# Fitting a nanobody to a DUF4369 domain

A surface that mixes greasy side chains with charged ones poses two problems at once. A binder has to shield the hydrocarbon from water without burying a charge that has no partner. That is the task at this site on a DUF4369 domain-containing protein from Bacteroidota, where leucines and aromatic rings sit among lysines and acidic residues.

The target: MKQYIAIPILAIFALSSCVEKESKIRVQNMLPKALVKNVEWGGIPISSQILPGQTSGTIIVYEDEPYYDIKLPASKPVKFYISLNGDLVYLQTKASFQLNEDDDLTIVIADTTQVFNPLLEKSFSIRNLLKNEPK

The starting nanobody: QVQLVESGGGLVQAGGSLRLSCAASGRTVSDDVVGWFRQAPGKEREFVAVVSSRGTKTDYAHSVKGRFTISRDNAKNTVYLQMNSLKPEDTAVYYCAVAELRRNIVAFGYWGQGTQVTVSS

Co-folded model of the target and the binder:
Amino acid sequence: MKQYIAIPILAIFALSSCVEKESKIRVQNMLPKALVKNVEWGGIPISSQILPGQTSGTIIVYEDEPYYDIKLPASKPVKFYISLNGDLVYLQTKASFQLNEDDDLTIVIADTTQVFNPLLEKSFSIRNLLKNEPK
Amino acid sequence: QVQLVESGGGLVQAGGSLRLSCAASGRTVSDDVVGWFRQAPGKEREFVAVVSSRGTKTDYAHSVKGRFTISRDNAKNTVYLQMNSLKPEDTAVYYCAVAELRRNIVAFGYWGQGTQVTVSS
């Protein structure tokens, strides 16, 4: 007759490895006529391109992302490009967006979104950028 | 009218270093913002690094921060990218780009032909 003397250590180890929480993040492009490119949140790539009116695919963010130096909860800006008359315009949101553990976050980029280039200190709305064509 | 020529690319082992150069000609770019972008096969061109006209402000993609350093030598009309601790993921064609300042925006409209960087494991 066989006796189970001890709880298998392997079973306890396997349970602890399943507790890491994950969150979901995506970006919606609400600009009516502009492509949004190379979108990242806190250095985590979200999408290479988002067409006008579309939403990116969903990216899973784990509570500890050491490659990106991120631990949730984290609050980070979004960096991206707009293609404007053949030029790439580098932008960062003025706002940061917080992602908590077990979150499902959609970040909206709209013509009212306040942005700046990190090398320049003045912020502006995307609407003003789209109205002011390159020379 | 500016022409940009990248050089310094090549094949390197993981953990190695390369220094890319971007020589500008046709006009001086000392009043312009200059950046490095890269494009791996089948992917969109992505930002790598940018430097202000005086060289006093920089920004980097998170994936290269701490490993790559952008600098400029305005006397030589040249911009550099020092790439250390290279990884296979850094394999791409690297492009130099110049942005003329227009009001409060930085718009990259002038591009070089690119230089291939290949990092083997």

Every structure and every change in binding here comes from computation rather than measurement. Residues are numbered sequentially along each chain, not by an antibody scheme.

The nanobody starts out touching the target with both its framework and its binding loops, the CDRs. CDR2 lies near the target's Leu119, while CDR3 spans the region from the target's Asp87 to its Phe124. Each variant makes a few swaps in the current lead, the best design so far, and is compared with it.

## 1. Positions 59 and 104

The model says that Asp59 to Met with Asn104 to Gly weakens the interface. In CDR2, Asp59 forms a salt bridge with the target's Lys79, hydrogen-bonds to Tyr90 and rests against Pro118. In CDR3, Asn104 leans on the target's Lys122 and Phe124. Methionine has no charge and glycine no side chain, so either could be costly. The variant has no reliable pose from which to read new contacts.

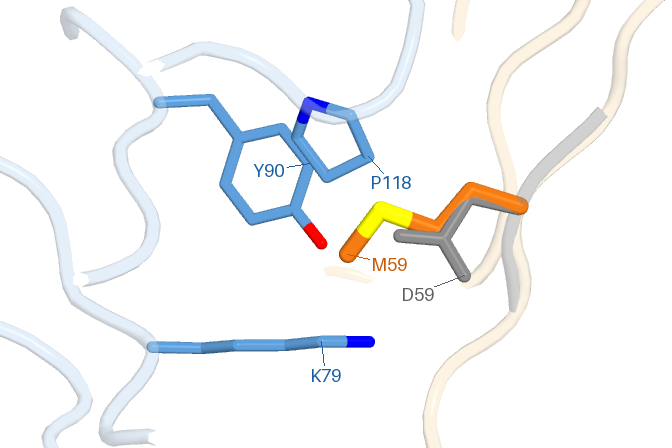
Asp59 to Met, overlaid on the lead's pose, with the old side chain in gray, the new one in orange and target Lys79, Tyr90 and Pro118 in blue. The close-ups each come from a single predicted structure, whose polar contacts are dashed; some don't hold up in repeat predictions, and the text doesn't count them.

## 2. Positions 105 and 106

Swap Ile105 to Val and Val106 to Leu, and the nanobody ends up a weaker predicted binder. These CDR3 neighbors cover a largely hydrophobic part of the target: Ile105 meets Phe124 and Leu129, and Val106 meets Asn117 and Leu120. The swaps preserve that chemistry but move a carbon between positions. Shape may matter, though the variant's placement is too uncertain to say which swap hurts.

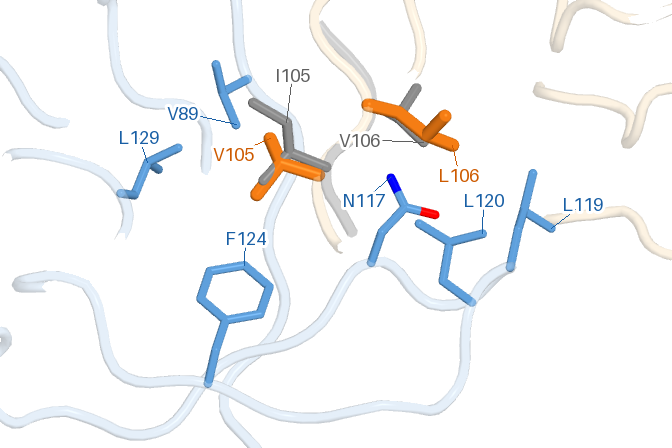
Ile105 to Val and Val106 to Leu near target Asn117, Leu120, Phe124 and Leu129.

## 3. Positions 59 and 106

The variant with Asp59 to Trp and Val106 to Phe is predicted to be a weaker binder than the current lead. Tryptophan cannot replace the salt bridge to the target's Lys79, and phenylalanine needs more room than valine beside the target's Asn117 and Leu120. Lost charge and crowding are both plausible, and no dependable structure separates them.

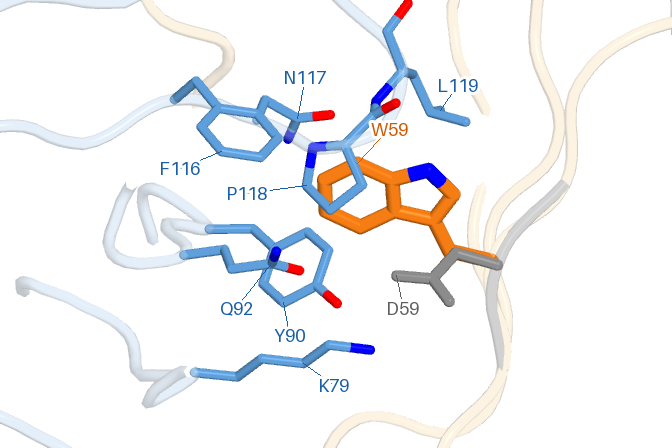
Asp59 to Trp, overlaid on the lead's pose, near target Lys79, Tyr90 and Pro118.

## 4. Positions 59 and 104

Grafting Asp59 to Thr and Asn104 to Gln onto the current lead loosens its modelled grip. Threonine can hydrogen-bond but offers the target's Lys79 no countercharge. Glutamine keeps the amide that sat by the target's Lys122 and Phe124, on a longer stalk. Staying polar is apparently not enough for this pair, whose new contacts remain unresolved.

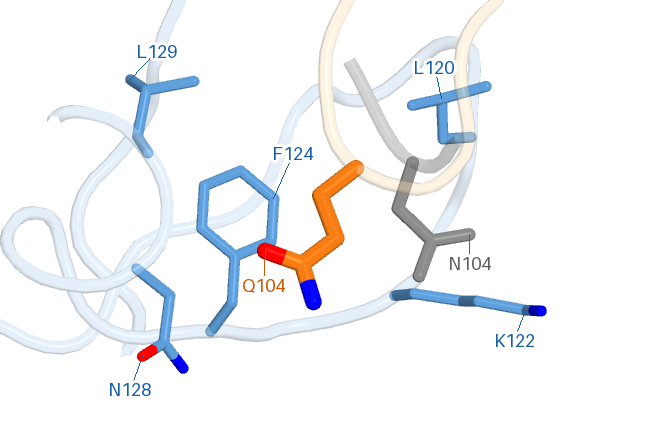
Asn104 to Gln near target Lys122 and Phe124.

## 5. Positions 52 and 59

According to the structural model, Ser52 to Arg with Asp59 to Pro decreases binding. Ser52, in CDR2, only grazes the target's Leu119, an unpromising partner for a large cation. Proline removes the acid facing the target's Lys79 and constrains the backbone as well. With no trustworthy pose, both remain suspects.

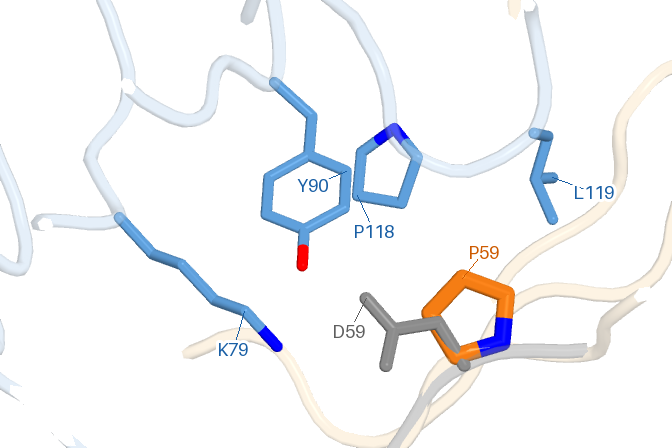
Asp59 to Pro, overlaid on the lead's pose, near target Lys79, Tyr90 and Pro118.

## 6. Positions 105 and 109

With Ile105 to Leu and Gly109 to Asp, the variant underperforms the current lead in predicted binding. Leucine shifts the branch point of the side chain facing the target's Phe124 and Leu129. Gly109, also in CDR3, just brushes the target's Asp87, so an aspartate there could set acid against acid. That repulsion is an inference, since the variant cannot be placed with confidence.

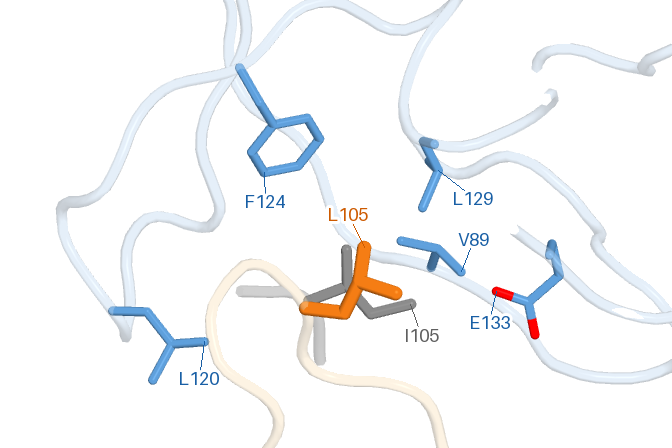
Ile105 to Leu near target Phe124 and Leu129.

## 7. Positions 107 and 109

The model says that Ala107 to Tyr with Gly109 to Arg strengthens the interface. In CDR3, Ala107 touched only the target's Asp87, whereas tyrosine also reaches Val89, Leu129 and Glu133. Arg109 turns a glancing contact with the target's Asp87 into close packing and a salt bridge. Broader coverage and a matched charge both make sense, and this pairing cannot divide the credit.

The framework shifts too. Its Glu44 leaves the target's Ser48 and gains a salt bridge to Lys37, while its Arg45 and His62 lose hydrogen bonds to the target's Asn38 and Tyr68, respectively. This variant becomes the current lead.

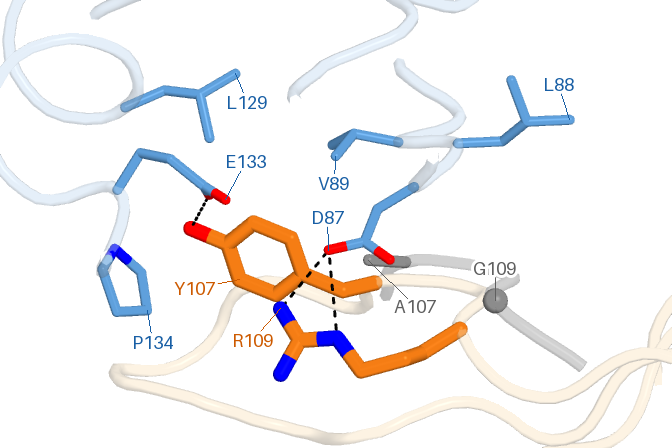
Ala107 to Tyr and Gly109 to Arg near target Asp87, Val89, Leu129 and Glu133.

## 8. Positions 33, 103 and 108

Swap Val33 to Ile, Arg103 to Ser and Phe108 to Trp, and predicted binding ends up far weaker. Val33, in CDR1, hardly reaches the target's Leu119. In CDR3, Arg103 hydrogen-bonds to the backbone of the target's Asn132, and Phe108 both lies against the target's Leu88 and pairs with it backbone to backbone. Serine may fall short, or tryptophan may disturb that pairing, but no clear pose settles it.

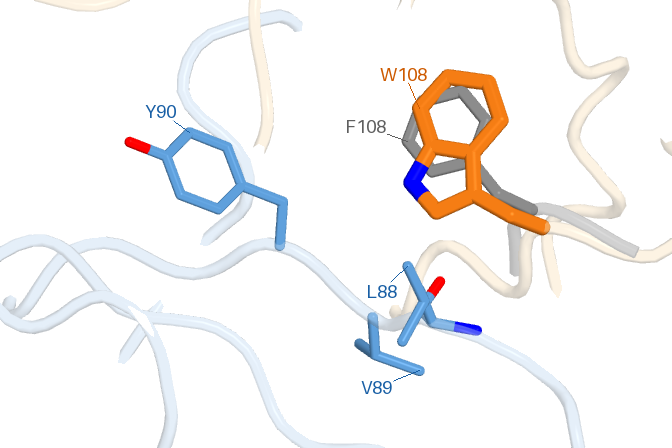
Phe108 to Trp, overlaid on the lead's pose, near target Leu88, Val89 and Tyr90.

## 9. Positions 33 and 50

The variant with Val33 to Ala and Val50 to Ile is a much weaker predicted binder than the current lead. Both valines face the target's Leu119, Val33 loosely and CDR2's Val50 more closely. One side chain shrinks, the other grows, and both stay hydrophobic. The old contacts do not explain so large a loss, and the new ones are unresolved.

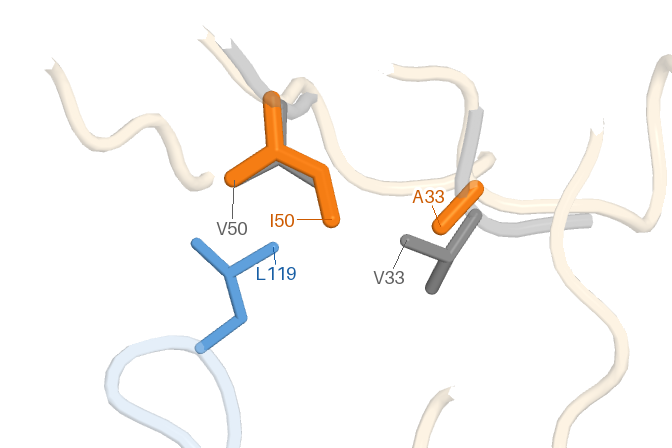
Val33 to Ala and Val50 to Ile near target Leu119.

## 10. Positions 103 and 109

Grafting Arg103 to Ser and Arg109 to Gly onto the current lead greatly loosens its predicted grip, and no convincing pose emerges. The swaps remove the side chain that reaches the target's Asn132 and the one that forms a salt bridge with its Asp87. CDR3 thus loses positive charge beside acidic target residues, a likely cost.

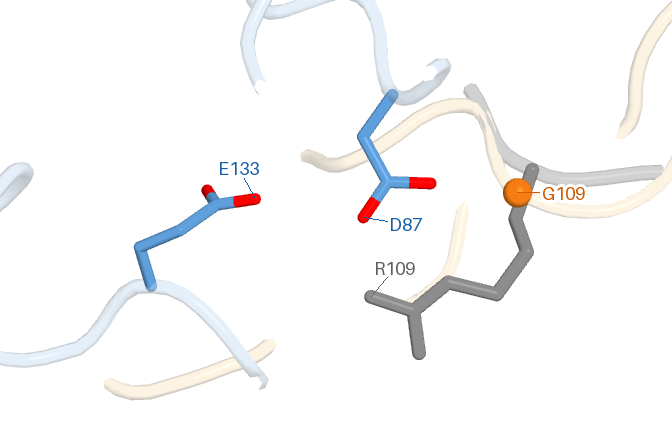
Arg109 to Gly near target Asp87 and Glu133.

## 11. Positions 52, 107 and 108

According to the structural model, Ser52 to Gly, Tyr107 to Phe and Phe108 to Lys together decrease binding sharply. Ser52 has little contact to lose. Phenylalanine keeps Tyr107's ring but drops its hydroxyl, and lysine puts a charge where Phe108 covered the target's Leu88. That last looks the poorest chemical match, although it is not tested alone and the variant's pose is uncertain.

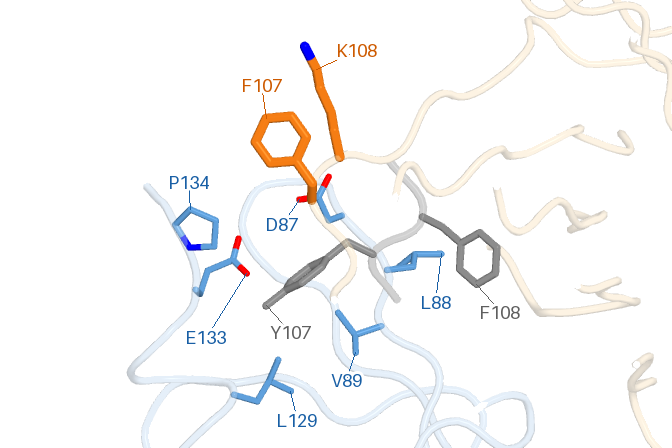
Tyr107 to Phe and Phe108 to Lys, overlaid on the lead's pose, near target Asp87, Leu88, Val89 and Glu133.

## 12. Positions 58 and 109

With Thr58 to Arg and Arg109 to Gln, computed binding falls far short of the current lead. Thr58, in CDR2, skims the target's Leu119, which offers arginine no charge partner. Glutamine is long and polar but cannot form a salt bridge with the target's Asp87. The variant has no reliable placement, and moving the positive charge to CDR2 does not appear to compensate.

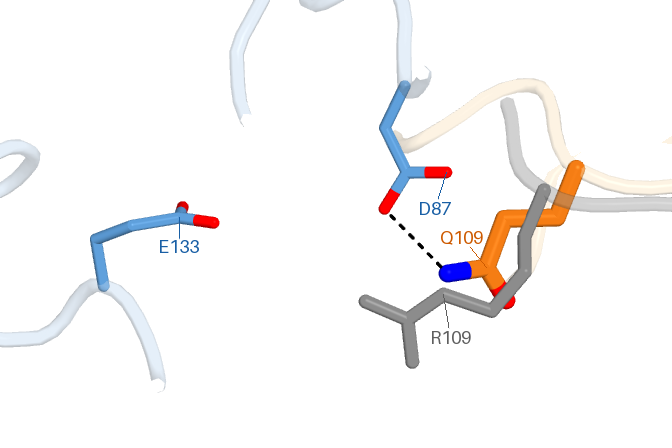
Arg109 to Gln near target Asp87 and Glu133.

## 13. Positions 105 and 107

The model says that Ile105 to Trp with Tyr107 to Ala severely weakens the interface. Both original side chains touch the target's Leu129. Alanine is too short to span the surface tyrosine covered, and tryptophan may be too broad for isoleucine's place by the target's Phe124. Bulk does not seem transferable between these positions, though no firm pose confirms it.

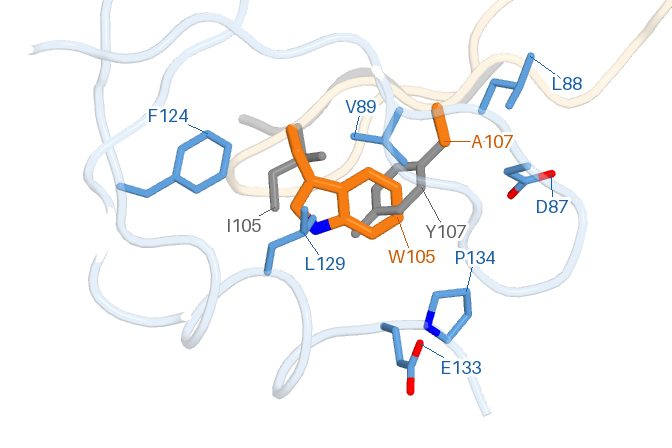
Ile105 to Trp and Tyr107 to Ala near target Val89, Phe124 and Leu129.

## 14. Positions 101, 108 and 109

Swap Leu101 to Phe, Phe108 to Glu and Arg109 to Tyr, and the nanobody ends up weaker in predicted binding. Leu101, in CDR3, has only slight contact with the target's Leu120. Glutamate replaces the ring on the target's Leu88 with an acid, just as tyrosine removes the countercharge to the neighboring Asp87. Both look mismatched, but the new contacts cannot be established.

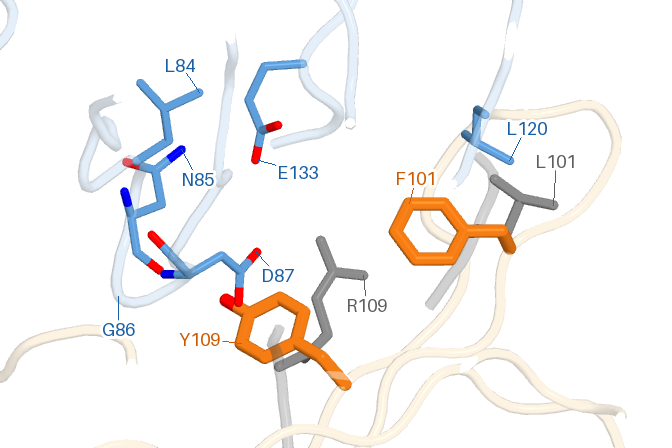
Leu101 to Phe and Arg109 to Tyr, overlaid on the lead's pose, near target Asp87 and Leu120.

## 15. Positions 59 and 109

The variant with Asp59 to Glu and Arg109 to Phe is expected to bind far more weakly than the current lead. Glutamate keeps the charge that pairs with the target's Lys79 but extends it by a carbon. Phenylalanine abandons the salt bridge to the target's Asp87. That second swap, along with an unresolved pose, leaves open whether position 59 could accept a longer acid.

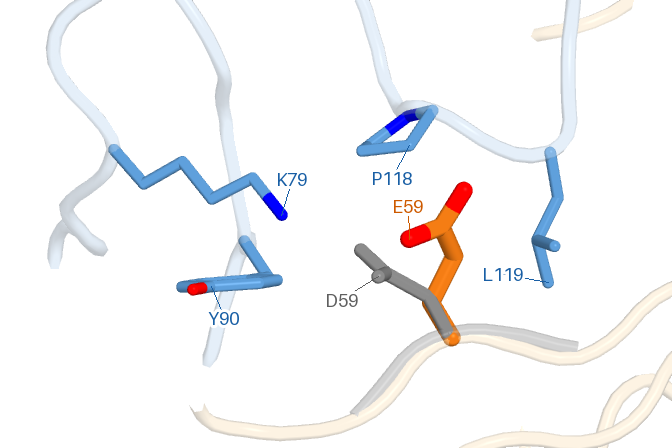
Asp59 to Glu, overlaid on the lead's pose, near target Lys79 and Tyr90.

## 16. Positions 105 and 109

Grafting Ile105 to Phe and Arg109 to Lys onto the current lead loosens its modelled grip considerably. Each swap keeps its chemical class. Yet a flat ring may fit the target's Phe124 and Leu129 poorly, and lysine lacks the forked guanidinium group that arginine offers the target's Asp87. Geometry probably matters at one or both, though no credible pose shows where.

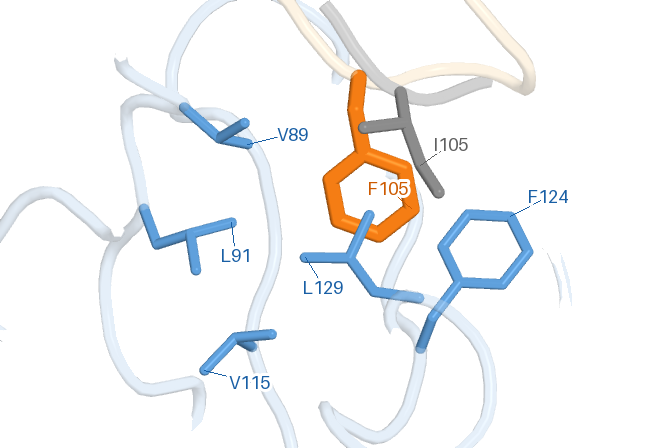
Ile105 to Phe near target Phe124 and Leu129.

## 17. Positions 50 and 56

According to the structural model, Val50 to Ile with Thr56 to Ser greatly increases binding. Ile50 keeps valine's contact with the target's Leu119 and also reaches Tyr90, which suits a slightly longer hydrophobic side chain. Position 56, also in CDR2, has no lasting target contact before or after. In the framework, Glu44 now packs against the target's Lys37, and Phe47 gains a backbone hydrogen bond to its Asn38.

Ile50 also appeared in variant 9, alongside Ala33, so its effect cannot be judged apart from its partners. Ile50 and Ser56 both pass into the current lead.

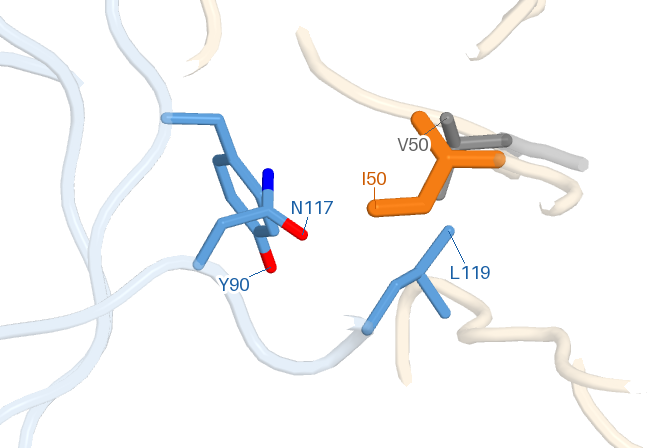
Val50 to Ile near target Tyr90 and Leu119.

## 18. Positions 54, 100 and 106

With Arg54 to Ser, Glu100 to Val and Val106 to Leu, the variant outperforms the current lead in predicted binding. Positions 54, in CDR2, and 100, in CDR3, make no persistent target contact in either form. Leu106 meets the target's Asn117 and Leu120, just as valine did. Elsewhere, the binder's Val33 settles against the target's Leu119 while its Lys57 stops packing there.

These contacts do not clearly explain the gain, and Leu106 was also part of variant 2, in a different setting. All three swaps are kept.

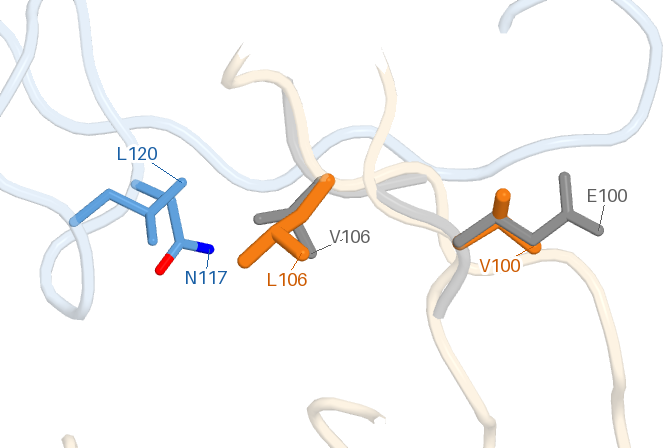
Val106 to Leu and Glu100 to Val, with target Asn117 and Leu120.

## What this target wants from a binder

Variant 18 is the best design overall, with a confidently modelled interface and far better predicted binding than the start. It carries Ile50, Ser54, Ser56, Val100, Leu106, Tyr107 and Arg109.

The final nanobody: QVQLVESGGGLVQAGGSLRLSCAASGRTVSDDVVGWFRQAPGKEREFVAIVSSSGSKTDYAHSVKGRFTISRDNAKNTVYLQMNSLKPEDTAVYYCAVAVLRRNILYFRYWGQGTQVTVSS

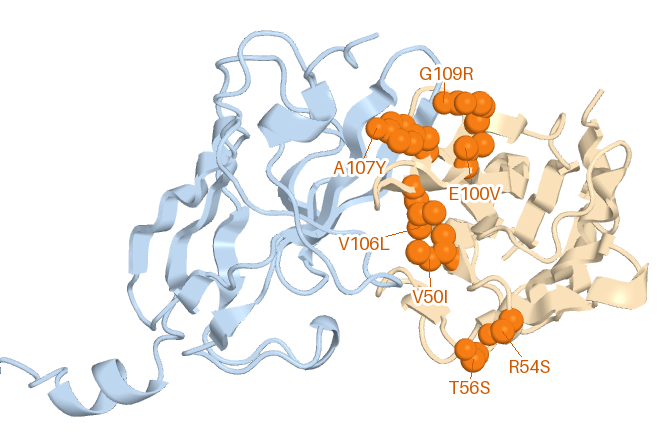
The final complex, with the target in pale blue, the binder in pale orange and side chains that differ from the start as orange spheres.

The predictions favor a hydrophobic run in CDR3. That means isoleucine at 105 for the target's Phe124 and Leu129, a compact aliphatic at 106 for its Leu120, tyrosine at 107 across its Asp87, Val89 and Leu129, and phenylalanine at 108 for its Leu88, with the backbone pairing intact. Just before that run, Asn104 hydrogen-bonds to the backbone of the target's Lys122. Outside CDR3, the favored design covers the target's Leu119 with Val33 and Ile50, the latter also reaching Tyr90.

They also favor matched charges: binder Asp59 with target Lys79, binder Arg109 with target Asp87, and binder Glu44 with target Lys37. The framework contributes further through Phe37 and Trp111 on the target's Leu88, Phe47 on its Tyr90 and His62 on its Tyr68.

The models argue against removing the acid at 59, replacing arginine at 109, putting a charge at 108, shortening 103 or reshaping 105. Since every swap came with at least one other, these cautions rest on combinations, and a residue that fares poorly in one setting can still belong in a better predicted binder.